# Nanobody mutations against a Pseudomonas peptidase

Target, a peptidase from Pseudomonas (possibly one domain of it): MSLTKPNQQLRRDLKEAAALLKWAGVDLYVVSKRMMAAGDEQGAMELMKIAMSLQETEDKLAGYADEVKDCRIIRTAEQRK

Starting nanobody binder, numbered sequentially like the target: QVQLQESGGGLVQPGGSLRLSCTASESNVTIEAAGWYRQISGKERELVARINLRLGLIDYSDSVKGRFTITRDNTKNTVYLQMNSLKRGDTAVYYCNAFLRSSRGAEDIWGQGTQVTVSS

All structures and outcomes here are computed predictions, and none has been tested by experiment.

## Gly56Ser

What does adding a hydroxyl side chain to the binder's CDR2 loop do?

Result: The mutation is predicted to be neutral. Gly56 has no stable contact, and serine only grazes the target's Arg34. The starting design remains the current lead.

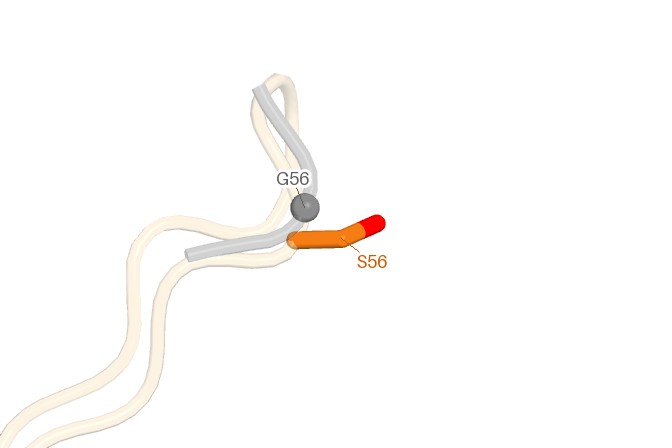
Gly56Ser, with the old side chain gray and the new orange; target residues, blue in these close-ups, are too distant to appear here. Here and below, any dashes link polar atoms that lie close in one sampled model; the text follows the consensus of the predictions, so the two can differ.

## Arg50Asn and Asn52Glu

What if CDR2 loses a positive charge and gains a negative one?

Result: Predicted binding is much weaker. The candidate has no reliable pose. In the current lead, Arg50 rests on target Val26 and Asn52 hydrogen-bonds to target Asp27. Glutamate might repel that aspartate, but the mutations cannot be separated.

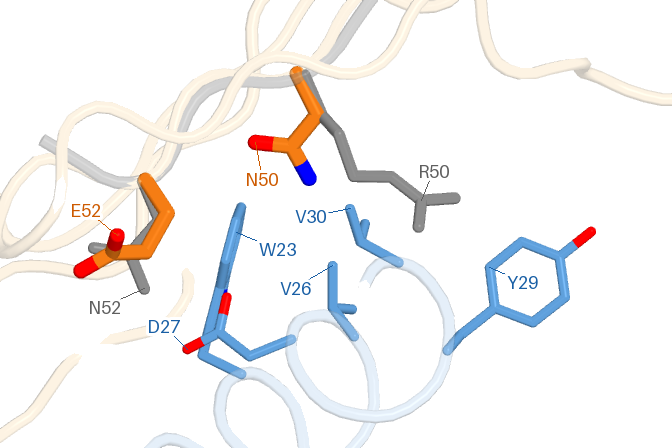
Arg50Asn and Asn52Glu overlaid on the earlier pose, near target Trp23, Val26 and Asp27.

## Ala33Tyr and Arg104Gly

How does a ring in CDR1 fare alongside a glycine in CDR3?

Result: The pair is predicted to be deleterious. Tyr33 keeps alanine's contact with target Trp23 and adds a hydrogen bond to Asp27, while position 104 stays unengaged. However, binder Asn97, Ala106 and Asp108 lose contacts, suggesting that CDR3 is disturbed.

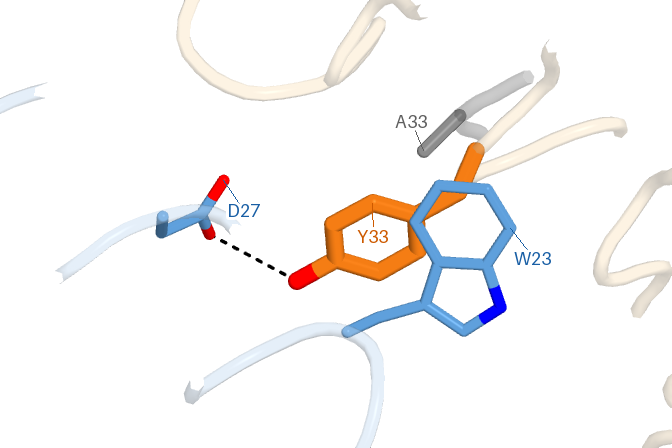
Ala33Tyr beside target Trp23 and Asp27.

## Asn52Arg

What does a long, positive side chain do here in CDR2?

Result: Predicted binding is much weaker. Asparagine's hydrogen bond to target Asp27 gives way to a salt bridge. The charges match, so the likelier problem is that arginine is too long for the site.

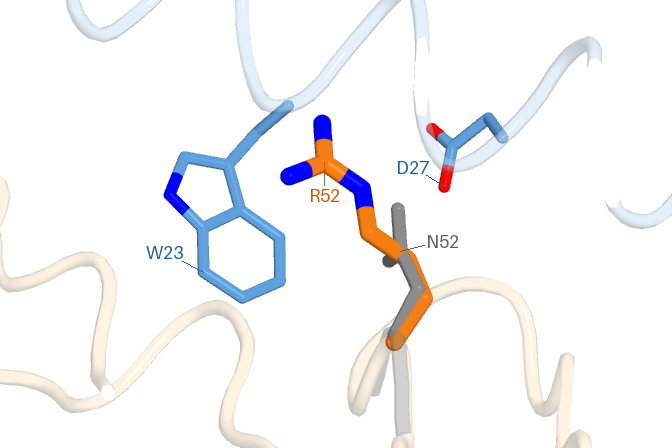
Asn52Arg beside target Trp23 and Asp27.

## Asp59Tyr and Ala106Ser

What follows from placing tyrosine in CDR2 and serine in CDR3?

Result: The candidate has weaker predicted binding. Tyr59 lies against target Tyr29 and Val30 but gives up aspartate's salt bridge to Lys33. Ser106 retains alanine's contacts with target Glu16. The lost bridge may be responsible, even though binder Arg50 gains contacts with target Trp23 and Asp27.

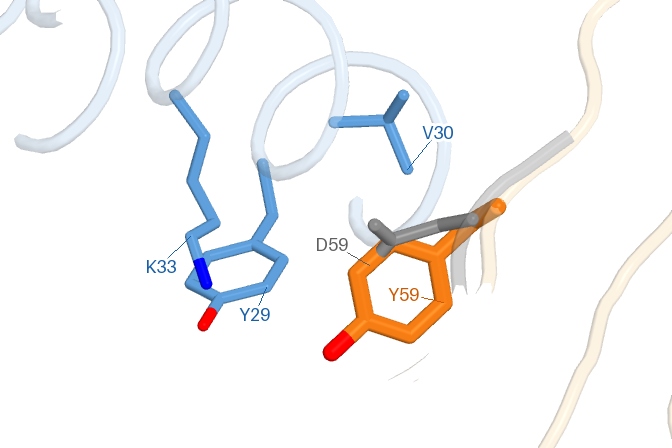
Asp59Tyr beside target Tyr29, Val30 and Lys33.

## Arg50Val

How does a small hydrophobic residue compare with this CDR2 arginine?

Result: Predicted binding is stronger, and this candidate becomes the current lead. Arginine leans on target Val26, whereas valine only brushes Trp23, Val26 and Val30. Added contact does not explain the gain; removing a bulky charge from a nonpolar patch may.

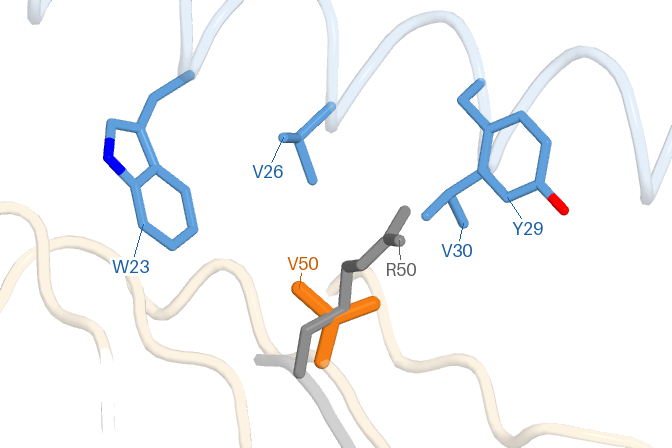
Arg50Val among target Trp23, Val26, Tyr29 and Val30.

## Leu53Ala and Phe99Leu

What happens when hydrophobic residues in CDR2 and CDR3 both shrink?

Result: The pair is predicted to be beneficial and joins the current lead. Position 53 has no lasting contact either way, and Leu99 covers target Ala19, Leu20 and Trp23 as phenylalanine does. Binder Val50 settles against target Val26, while binder Asn97 leaves Trp23. These shifts do not clearly explain the gain or assign it to either mutation.

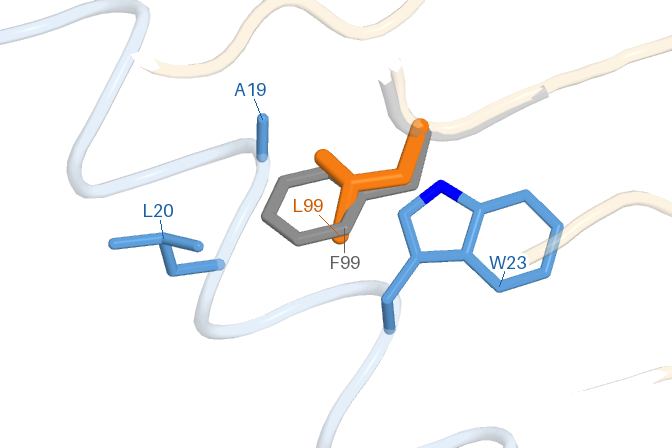
Phe99Leu beside target Ala19, Leu20 and Trp23.

## Leu57Tyr and Ala98Phe

What do new aromatic rings in CDR2 and CDR3 contribute?

Result: Predicted binding is about the same, so neither is kept. Tyr57 trades leucine's contact with target Val31 for a hydrogen bond to Asp27. Phe98, like alanine, only skims target Trp23. Binder Arg104 also approaches the like-charged target Arg12, so gains and costs may cancel.

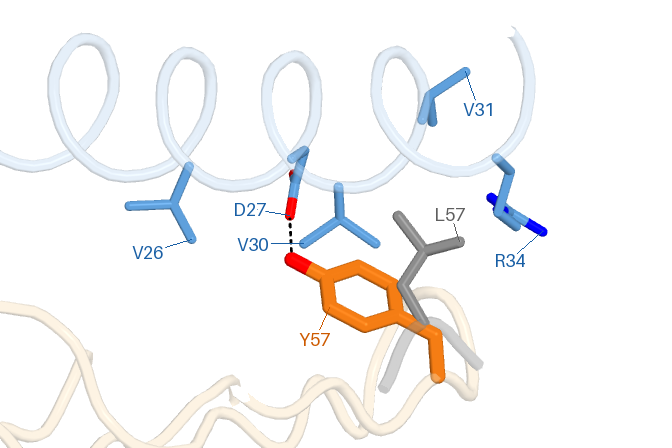
Leu57Tyr near target Asp27, Val30, Val31 and Arg34.

## Leu99Ser

What if this CDR3 position becomes small and polar?

Result: Much weaker binding is predicted. Leucine spans target Ala19, Leu20 and Trp23, while serine reaches only Trp23. This hydrophobic stretch of helix seems to need a larger nonpolar partner.

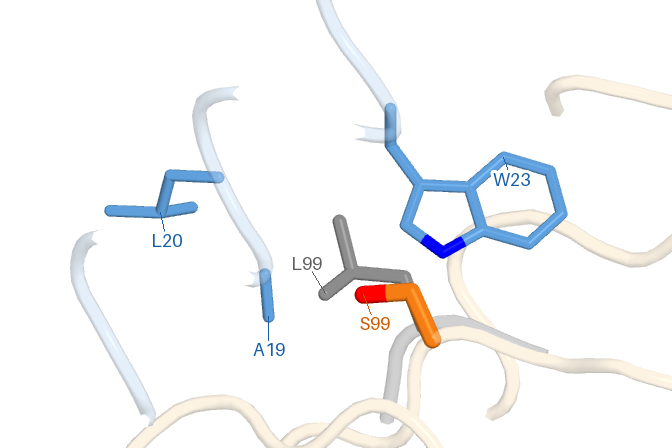
Leu99Ser beside target Ala19, Leu20 and Trp23.

## Asn52Arg and Leu99Ser

How do these CDR2 and CDR3 mutations behave together?

Result: The combination is predicted to be strongly deleterious, as each mutation is alone. Arg52 forms a salt bridge with target Asp27 and a hydrogen bond to the Trp23 backbone. Yet binder Leu55 comes off Asp27, and Ser99 again misses target Ala19 and Leu20.

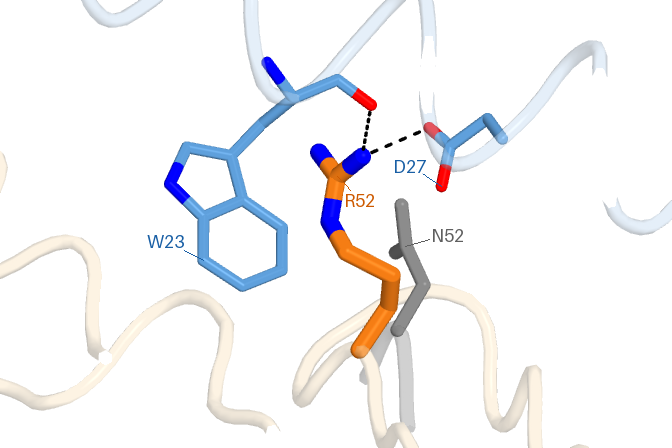
Asn52Arg beside target Trp23 and Asp27.

## Gly35Trp and Asn97Trp

What is the effect of a tryptophan in both CDR1 and CDR3?

Result: Predicted binding is far weaker. In the current lead, Gly35 grazes target Trp23 and Asn97 hydrogen-bonds to target Lys22. The candidate docks differently, with its tryptophans against target Met36, Glu41, Met45 and Met48. The original site probably cannot house both rings.

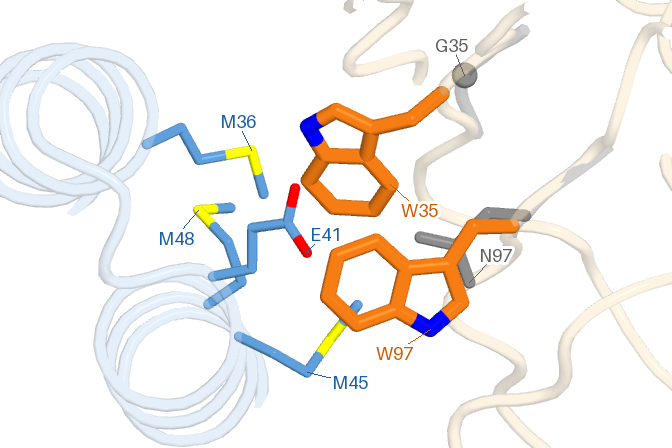
Gly35Trp and Asn97Trp near target Met36, Glu41, Met45 and Met48, with the earlier binder overlaid on the new pose.

## Ala33Gly and Asn52Thr

What if CDR1 loses a methyl group while CDR2 takes a threonine?

Result: Predicted binding is stronger, making this the current lead. Thr52 keeps the hydrogen bond to target Asp27 and adds contact with Val26 and Val30, plausibly because threonine offers both a hydroxyl and a methyl. Gly33 touches target Trp23 less than alanine does, while binder Val50 and Ala53 now meet that ring.

Binder Arg54 gains a backbone hydrogen bond to target Asp27, though a few contacts go, including that of binder Leu99 with target Leu20. Neither mutation can claim the improvement alone.

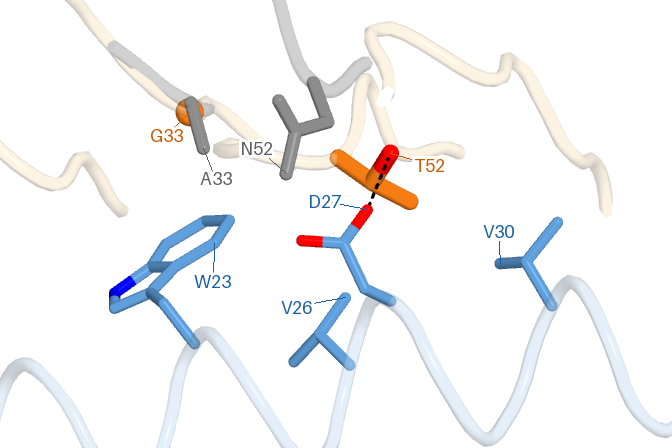
Ala33Gly and Asn52Thr near target Trp23, Val26, Asp27 and Val30.

## Gly33Ala and Leu99Pro

How does restoring the CDR1 alanine work with proline in CDR3?

Result: The candidate is predicted to be highly deleterious. Pro99 keeps target Trp23 but loses Ala19, and proline may also distort the loop. Ala33 presses on Trp23, while binder Thr52 loses its hydrogen bond to target Asp27. Either mutation could contribute.

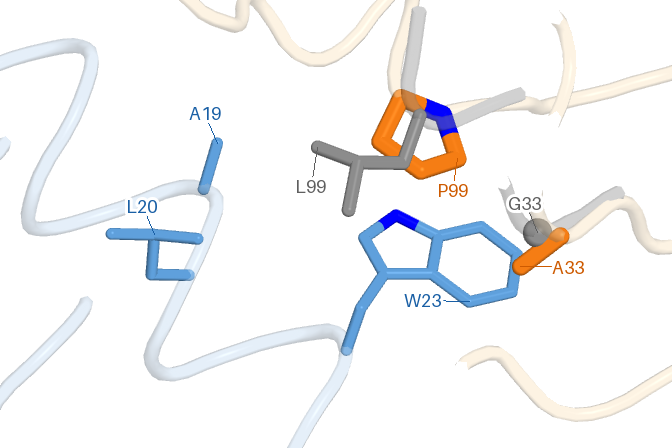
Gly33Ala and Leu99Pro near target Ala19, Leu20 and Trp23.

## Arg54Leu

What changes when this CDR2 arginine becomes hydrophobic?

Result: The mutation is predicted to be neutral and is not kept. The backbone hydrogen bond to target Asp27 survives, as it needs no particular side chain. Leucine adds contact with target Ala24 and Asp27, perhaps offset by binder Val50 slipping off target Trp23.

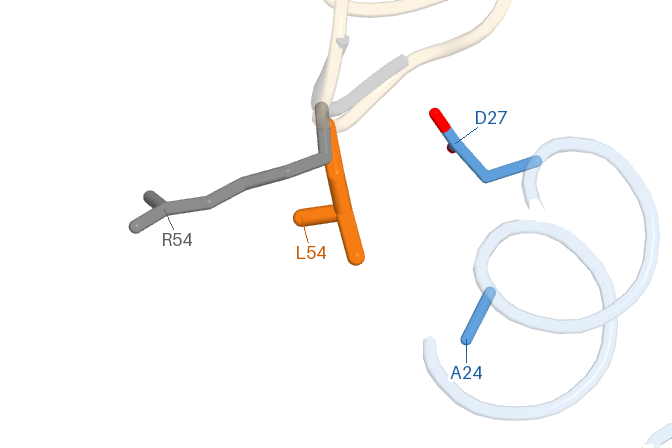
Arg54Leu beside target Ala24 and Asp27.

## Ala34Trp and Leu99Val

What comes of enlarging a CDR1 residue and shortening one in CDR3?

Result: Predicted binding falls to a much weaker level. No dependable pose emerges. In the current lead, Ala34 just touches target Trp23 and Leu99 covers target Ala19 and Trp23. Tryptophan may crowd the binder's fold, or valine may lack reach.

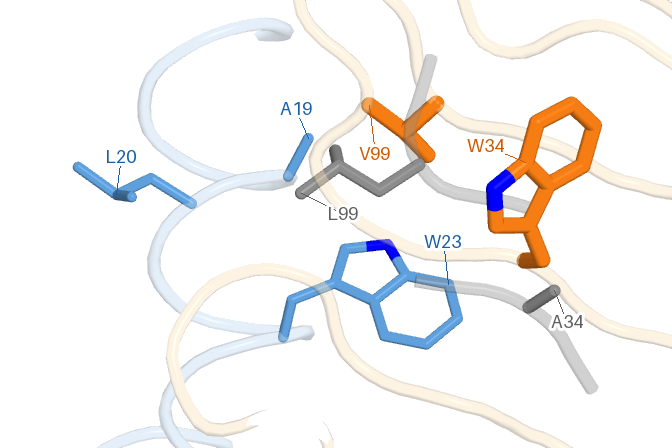
Ala34Trp and Leu99Val near target Ala19, Leu20 and Trp23.

## Gly33Trp

How does the largest side chain fare at this CDR1 position?

Result: It is predicted to be strongly deleterious. Trp33 contacts target Trp23 more fully than glycine does, but binder Val50 leaves that ring. Binder Thr52 also loses target Val26 and its hydrogen bond to Asp27. The bulk apparently displaces CDR2.

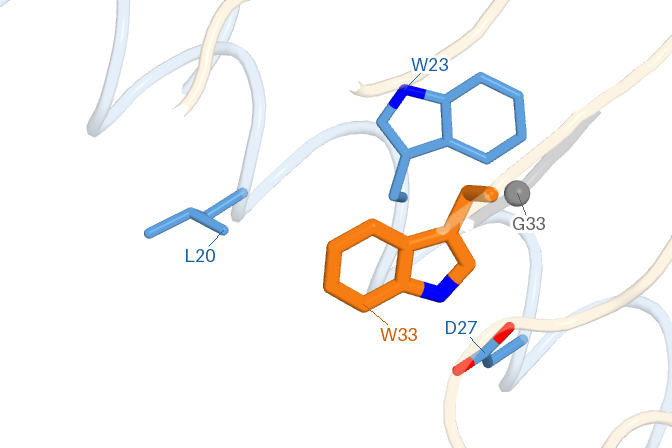
Gly33Trp near target Leu20, Trp23 and Asp27.

## Gly35Pro and Ile58Tyr

What do proline in CDR1 and tyrosine in CDR2 bring?

Result: Predicted binding is much weaker. Pro35 gains contact with target Trp23, but Tyr58 lacks isoleucine's backbone hydrogen bond to target Arg34. Binder Val50, Leu55 and Leu99 each lose a contact too, suggesting a wider shift that either mutation could cause.

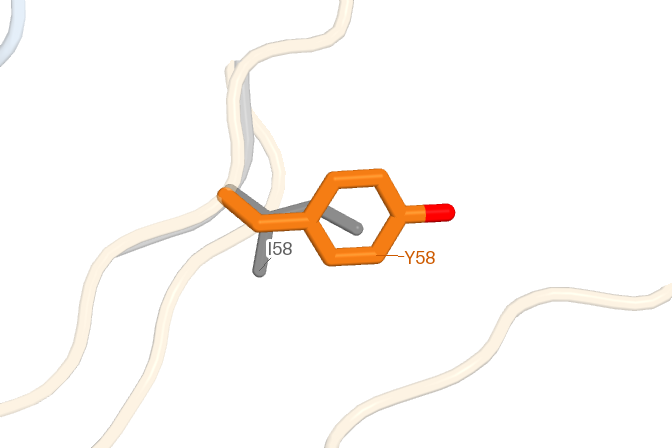
Ile58Tyr, with no target residue near enough to be drawn.

## Gly33Ser and Arg54His

How do serine in CDR1 and histidine in CDR2 perform?

Result: Weaker binding is predicted. His54 keeps the backbone bond to target Asp27 and touches Ala24, much as the neutral Arg54Leu does. Ser33 meets target Trp23, and binder Thr52 loses its hydrogen bond to Asp27. That loss accompanies every replacement of Gly33, making serine the likelier cause.

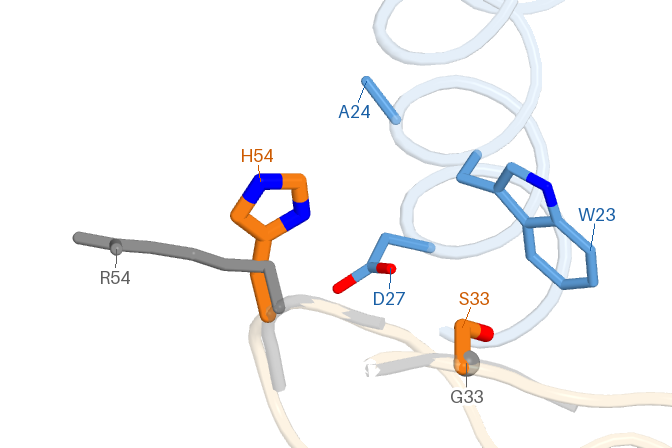
Gly33Ser and Arg54His near target Trp23, Ala24 and Asp27.

## Leu57Ile and Ala98Asp

What results from moving a side-chain branch in CDR2 and adding a charge in CDR3?

Result: The pair is predicted to be severely deleterious. The candidate has no trustworthy pose. In the current lead, Leu57 lies against target Val30 and Arg34, and Ala98 skims target Trp23. Burying aspartate's charge could be costly, but isoleucine's share is unknown.

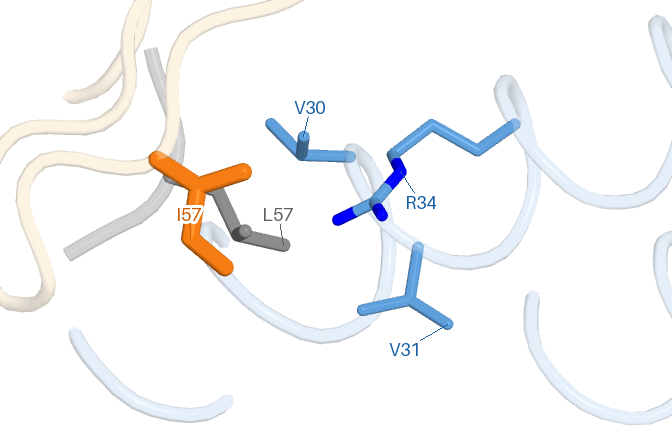
Leu57Ile near target Val30, Val31 and Arg34.

## What the target wants

The best design carries Ala33Gly, Arg50Val, Asn52Thr, Leu53Ala and Phe99Leu. Its predicted binding is much stronger than the starting nanobody's, and its interface is modelled with confidence.

Its sequence: QVQLQESGGGLVQPGGSLRLSCTASESNVTIEGAGWYRQISGKERELVAVITARLGLIDYSDSVKGRFTITRDNTKNTVYLQMNSLKRGDTAVYYCNALLRSSRGAEDIWGQGTQVTVSS

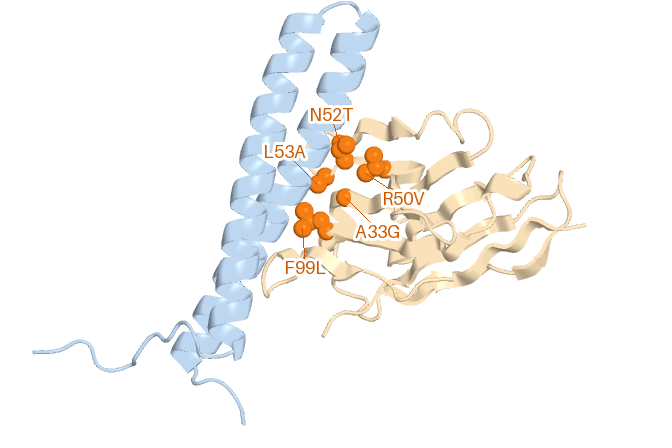
The final complex, with the target pale blue, the binder pale orange and side chains that differ from the start as orange spheres.

The predictions favor compact side chains against the target's helical face from Glu16 to Arg34. Binder Val50, Ala53 and Leu99 surround target Trp23, with glycine at binder position 33 apparently leaving room. Position 99 suits a hydrophobic residue long enough to reach target Ala19. Position 52 suits threonine, which touches target Val26 and Val30 and hydrogen-bonds to Asp27. The backbones of binder residues 54 and 55 also hold Asp27, while Leu57 covers target Val30 and Arg34.

The favored design keeps polar anchors at both ends. Binder Arg101 and the Ala106 backbone engage target Glu16, and binder Asn97 and Asp108 hold target Lys22. At the far end, binder Asp59 pairs with target Lys33 and the Ile58 backbone bonds to target Arg34. Binder positions 54 and 56 appear more tolerant of change.

The predictions argue against arginine at binder positions 50 and 52, bulk at 33 and serine at 99. They also caution against large or rigid residues at 34 and 35, glutamate at 52, tryptophan at 97, aspartate at 98 and proline or valine at 99, though these appear only in paired mutations.